A binder for this oyster C-type lectin domain-containing protein has to cover a surface of mixed chemistry. Exposed hydrophobic side chains on a helix and a neighboring loop lie among acidic groups and backbone carbonyls, which need either water or a polar partner.

The target sequence is MSALWFCSFALWVSIASVNAVGCPNGFLQHDDSCYKFFHSTRATWAEAMLYCQLFKSHLAVIETQREQNFVEGLLRRDYQTGLPDGCWIDGTDALVEGEWIWTTTGKAIATDDYQKWFPGEPNSNGRGEDCMGLLHHENYNWSDESCEVMNNFLCEASLVETDTVIG

The starting design, a helical minibinder of 89 residues, is SKEERKEERKEEFVERLLRDLVKLYLRYVEELEEFARRSGRRGNPKEEAEAFFAPLVEIVRQYLKNRLGVDDETFDEKLDRVLKKAASQ

Co-folded model of the target and the binder:
């Protein structure tokens, strides 16, 4: 009884000391990330970026089909008639015309990276500064829009650790 | 030239970002003031907004420094200019 009990107890205690992780309030978990569609506020791309930072998050970075599929489901679930068609995400070519980057990672979006541009986009047409949004009525394809357009936006956050020893 | 145009784009981007940062701050102050009036709560909405935004200002400072090479002196001068412009409206 004592030896088997000690082994079971020690293993159980080791498992119980693992930190719990989850999403910040109002964010929905998918894989190792957390997402929230902010649809009660309209913002320019820069304002949207700053709004996400206030919630310790960033505009969404979409690097895989799996991630895009989840985001589409989230946006489709929460869309309401009368919302802007566009939903800002983290892409922009505002710093170097024609070079799209994820601002959170600083990485350029290469030809062989995952992309879901609306056919014929991006097409800045010499405006020189565009930002990336998901189009609700265009099957959530990516579109380039003027960064000054007032859209809804999607924030992405990391999982947050809860200290199980304290809590 | 290409280099001049690239520098112009950088300056325009920095100015727009700081303008929107100040605009967001001022909107947040206004919302806190309105909430305080509606709810009857006492507080200092401007001081609360400043405390809330201080970390965001530092995030933006580091972003512009790391991505665009904007040093602290230039950042402070541009932010001060944008704040003064917004206050004079």
């Amino acid at each position: 009884m004592s030896a088997l009990w000690f082994c079971s107890f020690a293993l159980w205690v080791s498992i119980a000391s693992v930190n719990a992780v989850g999403c910040p309030n109002g964010f929905l978990q998918h894989d190792d990330s957390c997402y929230k569609f902010f649809h009660s506020t309209r913002a320019t791309w820069a304002e949207a970026m700053l709004y996400c930072q206030l919630f310790k998050s960033h505009l969404a970075v979409i690097e895989t089909q799996r991630e895009q599929n989840f985001v589409e489901g989230l946006l489709r679930r929460d869309y309401q008639t009368g919302l802007p068609d566009g939903c800002w995400i983290d892409g922009t070519d505002a710093l170097v015309e024609g070079e799209w980057i994820w601002t959170t990672t600083g990485k350029a979006i290469a030809t062989d990276d995952y992309q879901k541009w609306f056919p014929g986009e991006p097409n800045s047409n010499g405006r020189g500064e565009d930002c990336m949004g998901l189009l609700h009525h265009e099957n959530y394809n990516w579109s380039d829009e003027s960064c000054e357009v007032m859209n809804n936006f999607l924030c992405e956050a990391s999982l947050v650790e809860t200290d199980t020893v304290i809590g | 030239s290409k280099e001049e145009r690239k520098e112009e784009r950088k300056e325009e981007f920095v100015e727009r970002l700081l303008r929107d940062l100040v605009k967001l701050y001022l909107r947040y102050v206004e919302e806190l003031e309105e909430f305080a009036r509606r709810s009857g709560r006492r507080g200092n909405p401007k001081e609360e907004a400043e405390a809330f935004f201080a970390p965001l200002v530092e995030i933006v400072r580091q972003y512009l420094k790391n991505r665009l090479g904007v040093d602290d002196e230039t950042f402070d001068e541009k932010l001060d200019r944008v704040l003064k412009k917004a206050a004079s409206q």

All complexes here are computer models, so every structure and outcome is a prediction rather than a measurement. Edits are always to the binder, and each step is compared with the baseline, the best design up to that point.

Step 1 changes Phe13 to Gln and Leu68 to Val, and the pair ranks worse. In the baseline, Phe13 on the binder's first helix lies against target Trp45, Ala94 and Leu95, while Leu68 on the second helix also touches target Leu95. The variant has no reliable placement. Both edits remove hydrophobic surface from one patch, a plausible cause, though their shares cannot be separated.

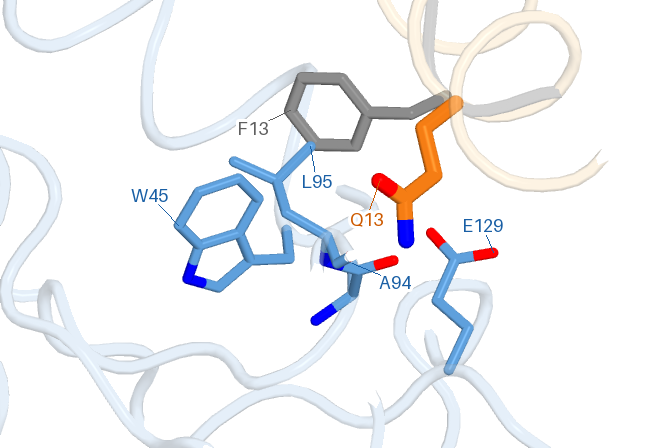
Phe13 to Gln, overlaid on the earlier pose near target Trp45, Ala94 and Leu95, with the old side chain gray, the new one orange and target residues blue. Throughout, dashed lines are the polar contacts of just the one model drawn; the text follows the consensus of the predictions, so the two can differ.

Step 2, Tyr63 to His, is predicted to be very harmful. Tyr63 rests on target Thr103 from the second helix, and with His the model cannot settle on a binding mode. The smaller, more polar ring probably covers that spot less well.

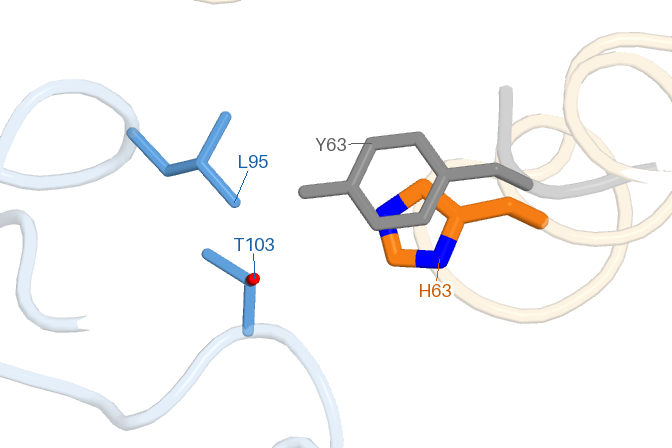
Tyr63 to His, beside target Leu95 and Thr103.

Step 3 combines Arg9 to Glu with Phe52 to Trp and ranks far worse. Arg9, on the first helix, hydrogen bonds to the backbone of target Asp93, Ala94 and Gly128 and forms a salt bridge with Glu97. Phe52, on the second, only grazes target Leu54. The variant's placement is uncertain. A carboxylate facing carbonyls and another acid is the natural suspect, but the bulkier Trp may contribute.

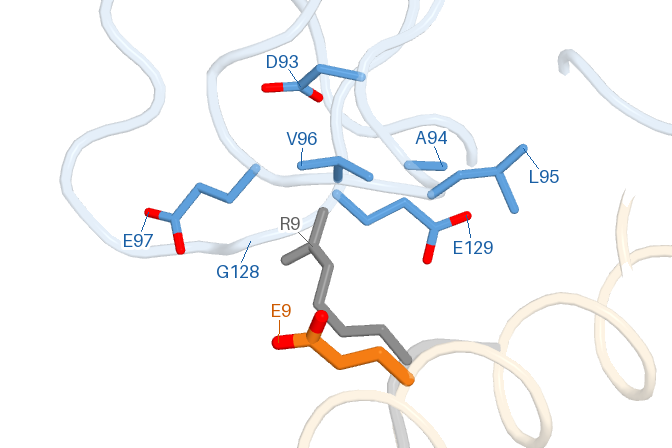
Arg9 to Glu, overlaid on the earlier pose near target Asp93, Ala94, Glu97 and Gly128.

Step 4 makes three edits, Phe13 to Tyr, Leu21 to Val and Leu56 to Trp, which together are predicted to diminish binding sharply. Leu21 on the first helix touches target Leu50, and Leu56 on the second meets target Leu50 and Leu54. With a hydroxyl added, one leucine shortened and another enlarged, no dependable complex emerges, and no single edit can be blamed.

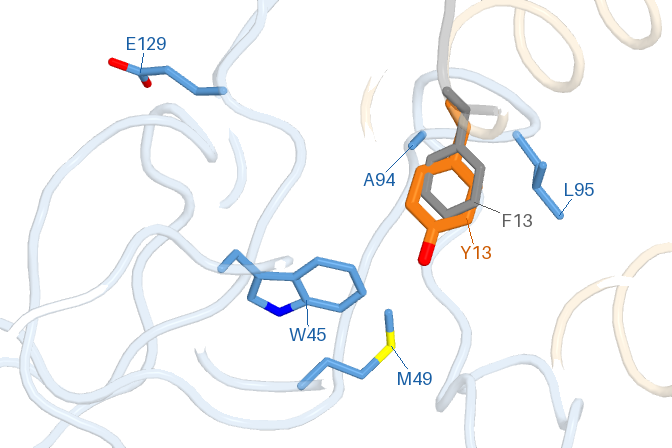
Phe13 to Tyr, with target Trp45, Met49, Ala94 and Leu95.

Step 5, Arg9 to Met, is predicted to be helpful. Met gives up the hydrogen bonds and salt bridge but lies along target Ala94, Val96 and Glu97. Elsewhere, binder Arg5 gains a hydrogen bond to the backbone of target Arg127 and binder Lys23 settles against target Glu47, while Phe13 loses target Ala94 and binder Arg16 loses its salt bridge to target Glu129. A long, flexible chain apparently suits this loop even without a charge. Met9 enters the baseline.

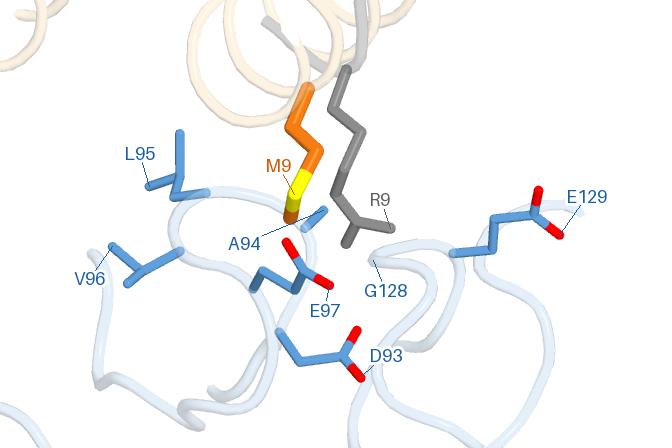
Arg9 to Met, beside the target loop from Asp93 to Glu97.

In step 6, Met9 to Val, Phe13 to Leu and Leu21 to Ile are jointly computed to be highly unfavorable. The old side chains reach the target's Ala94 loop, Trp45 and Leu95, and Leu50, respectively, and the variant cannot be placed with confidence. Lost reach, a lost aromatic ring and two beta-branched residues in a helix could each matter.

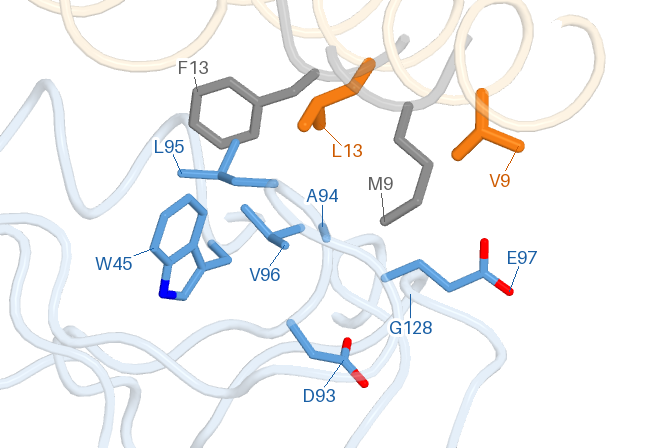
Met9 to Val and Phe13 to Leu, near target Trp45 and Asp93 to Glu97.

Step 7, Leu17 to Asp, is predicted to be severely damaging. Leu17 sits on the first helix against target Leu50, and Asp leaves no convincing pose. Pressing a charge onto a leucine would strip away its water and offer nothing in return.

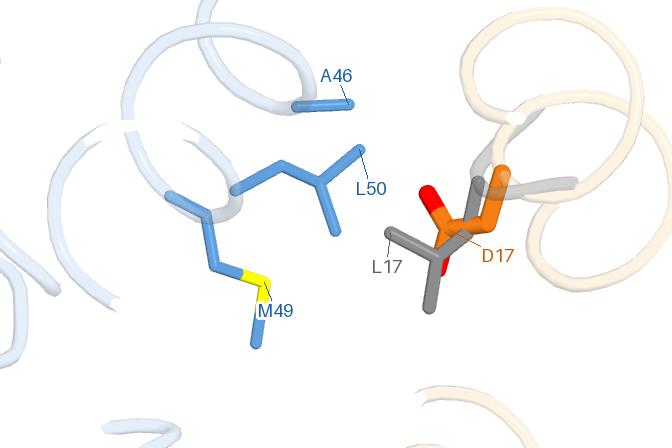
Leu17 to Asp, overlaid on the earlier pose near target Ala46, Met49 and Leu50.

Step 8 tries Phe13 to Tyr alone, and it ranks far worse. Phe13 contacts target Trp45 and Leu95, whereas the Tyr variant finds no trustworthy placement. Only a hydroxyl differs, which suggests that the ring's tip has no room or no polar partner. This edit could have been enough to account for step 4.

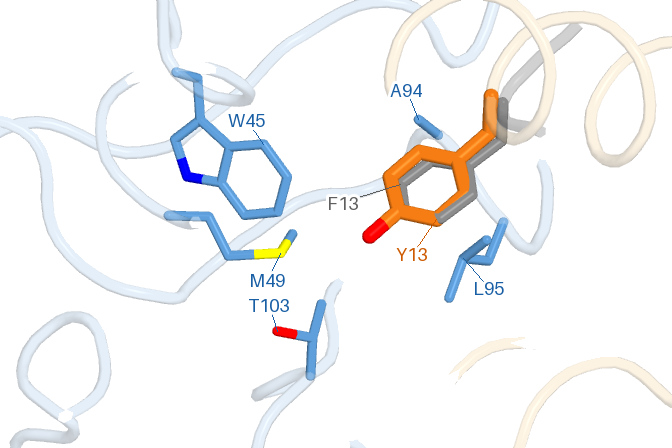
Phe13 to Tyr, among target Trp45, Met49, Ala94, Leu95 and Thr103.

Step 9, Arg67 to Leu, is predicted to boost binding. In the current baseline, Arg67 on the second helix merely brushes target Thr103 to Gly106. Leu instead nestles against target Leu95 and Thr103, probably extending the hydrophobic patch. Binder Tyr63 gains a hydrogen bond to target Thr103 and Leu17 reaches target Met49, although Lys23 no longer rests on target Glu47, nor Leu56 on target Leu50. Leu67 is kept.

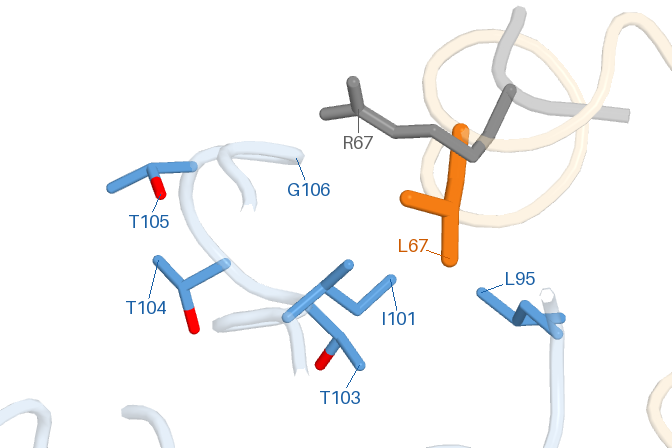
Arg67 to Leu, near target Leu95, Ile101 and Thr103 to Gly106.

Step 10 reverts Met9 to Arg, which is predicted to be harmless, ranking about level. Arg trades some of Met's loop packing for hydrogen bonds to the backbone of target Asp93 and Ala94 and salt bridges with Glu97 and Asp130, while binder Arg5 loses its bond to target Arg127. Met's advantage in step 5 thus seems to depend on context. The baseline retains Met9.

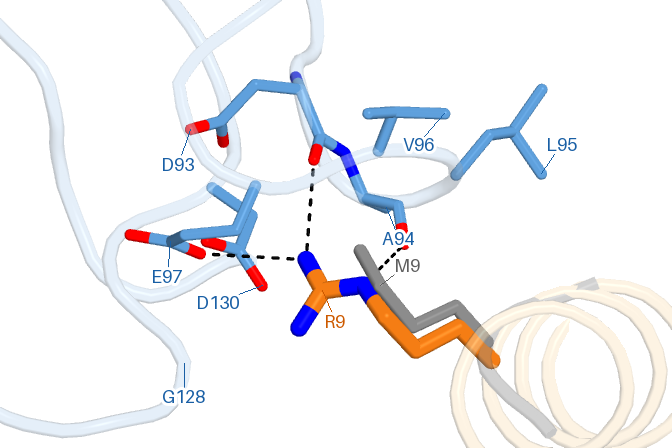
Met9 to Arg, with target Asp93, Ala94, Glu97 and Asp130.

Step 11 pairs Met9 to Phe with Leu17 to Phe, and the result is computed to be unfavorable. Phe9 touches target Leu95, Val96 and Glu97 but lets go of Ala94 and Gly128, and the Arg5 hydrogen bond disappears. Phe17 adds target Trp45 and Ala46 to the existing Met49 and Leu50 contacts. A rigid ring may follow the loop poorly, but neither edit is tested alone.

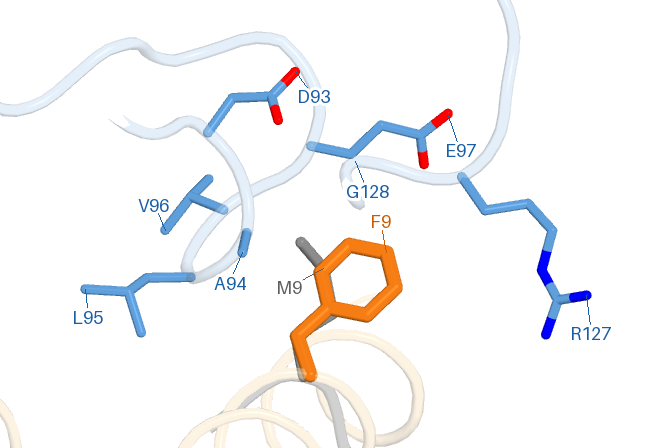
Met9 to Phe, near target Asp93 to Glu97, Arg127 and Gly128.

Step 12 repeats Tyr63 to His on the newer baseline, where it ranks worse. Tyr now lies against target Met49 and Thr103 and hydrogen bonds to the latter. His keeps only the packing against Thr103, consistent with the position needing Tyr's reach.

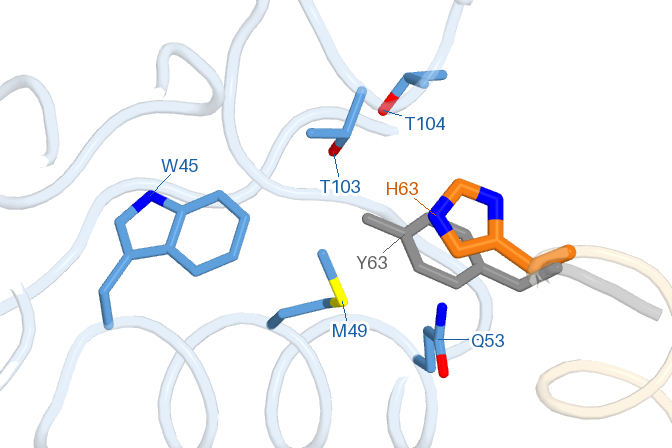
Tyr63 to His, with target Trp45, Met49, Gln53 and Thr103.

Step 13, Ile59 to Ala with Lys78 to Arg, is predicted to be advantageous. Position 59 on the second helix touches target Gln53 before and after, and position 78 on the third has no lasting target contact either way. Binder Arg19 and Arg27 even lose their salt bridges to target Glu148 and Glu47, respectively. The contacts do not explain the gain, though Ala's helix preference might play a part. Both edits carry forward.

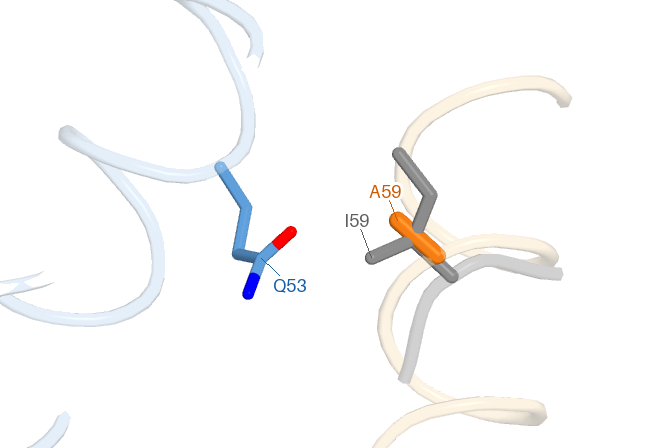
Ile59 to Ala, beside target Gln53.

Step 14 brings together Met9 to Arg, Leu17 to Tyr and Lys23 to Ala, and it ranks better. Arg9 hydrogen bonds to the backbone of target Ala94 and pairs with Glu97. Tyr17 keeps target Met49 and Leu50, adds Ala46 and hydrogen bonds to Gln53. Ala23 gives up the first-helix lysine's salt bridge to target Glu47, while binder Leu24 and Ala59 lose target Leu50 and Gln53, respectively. A ring that covers hydrophobic surface and satisfies its hydroxyl is an appealing explanation, but the credit belongs to the set. All three join the baseline.

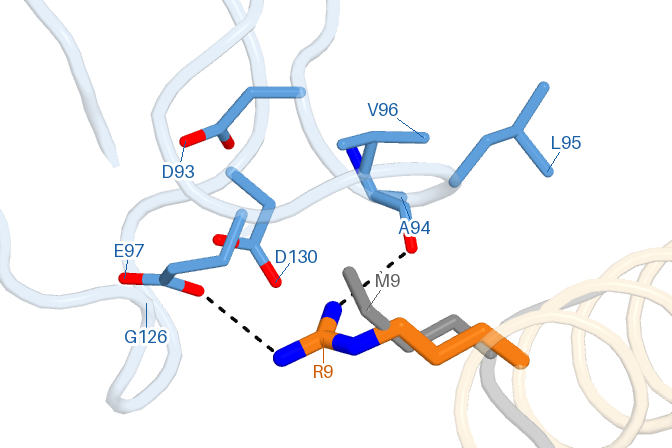
Met9 to Arg, near target Ala94, Leu95, Glu97 and Asp130.

Step 15, Phe13 to Trp with Leu67 to Val, is predicted to be very damaging. Trp13 retains target Trp45 and Leu95 and adds Ala94, while the shorter Val67 keeps target Thr103 but loses Leu95. Crowding at 13, a gap at 67, or both could be responsible.

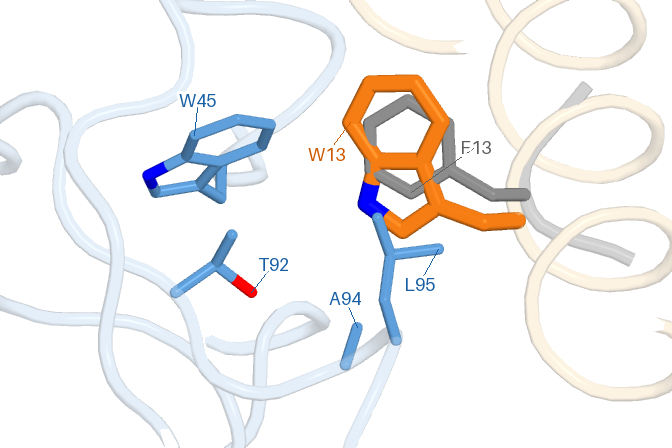
Phe13 to Trp, with target Trp45, Thr92, Ala94 and Leu95.

The best design overall comes from step 14. It ranks far better than the start and has a confidently predicted interface. Its net edits are Leu17 to Tyr, Lys23 to Ala, Ile59 to Ala, Arg67 to Leu and Lys78 to Arg, giving SKEERKEERKEEFVERYLRDLVALYLRYVEELEEFARRSGRRGNPKEEAEAFFAPLVEAVRQYLKNLLGVDDETFDERLDRVLKKAASQ

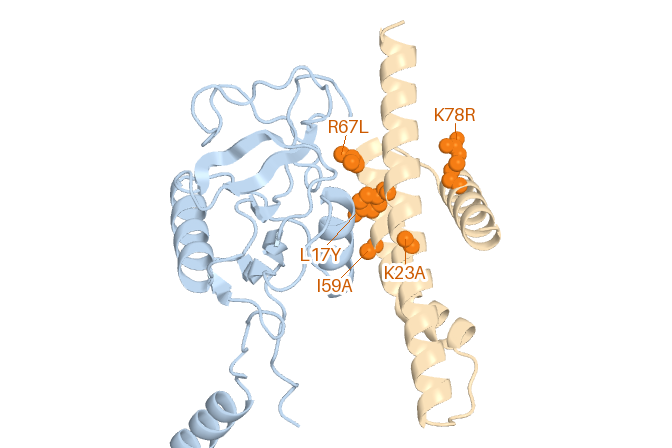
The final complex, with the target pale blue, the binder pale orange and side chains that differ from the start as orange spheres.

For this target, the predictions favor a closely fitted hydrophobic center. Keep Phe at binder position 13 against target Trp45 and Leu95, Leu at 67 against target Leu95 and Thr103, and Tyr at 63 spanning target Met49 and Thr103. Position 17 suits Leu or, in the combination tested, Tyr over target Leu50. Binder leucines 21, 56 and 68 complete the surface, although they are only ever edited alongside other positions. Position 9 suits a long, flexible Met or Arg along the target's Ala94 to Glu97 loop.

Peripheral salt bridges look negotiable, since designs can improve while losing them. The predictions argue against Asp at 17, Tyr at 13 and His at 63. On the weaker evidence of combined edits, they also discourage Glu, Val or Phe at 9, other replacements for Phe13, and shortening the interface leucines.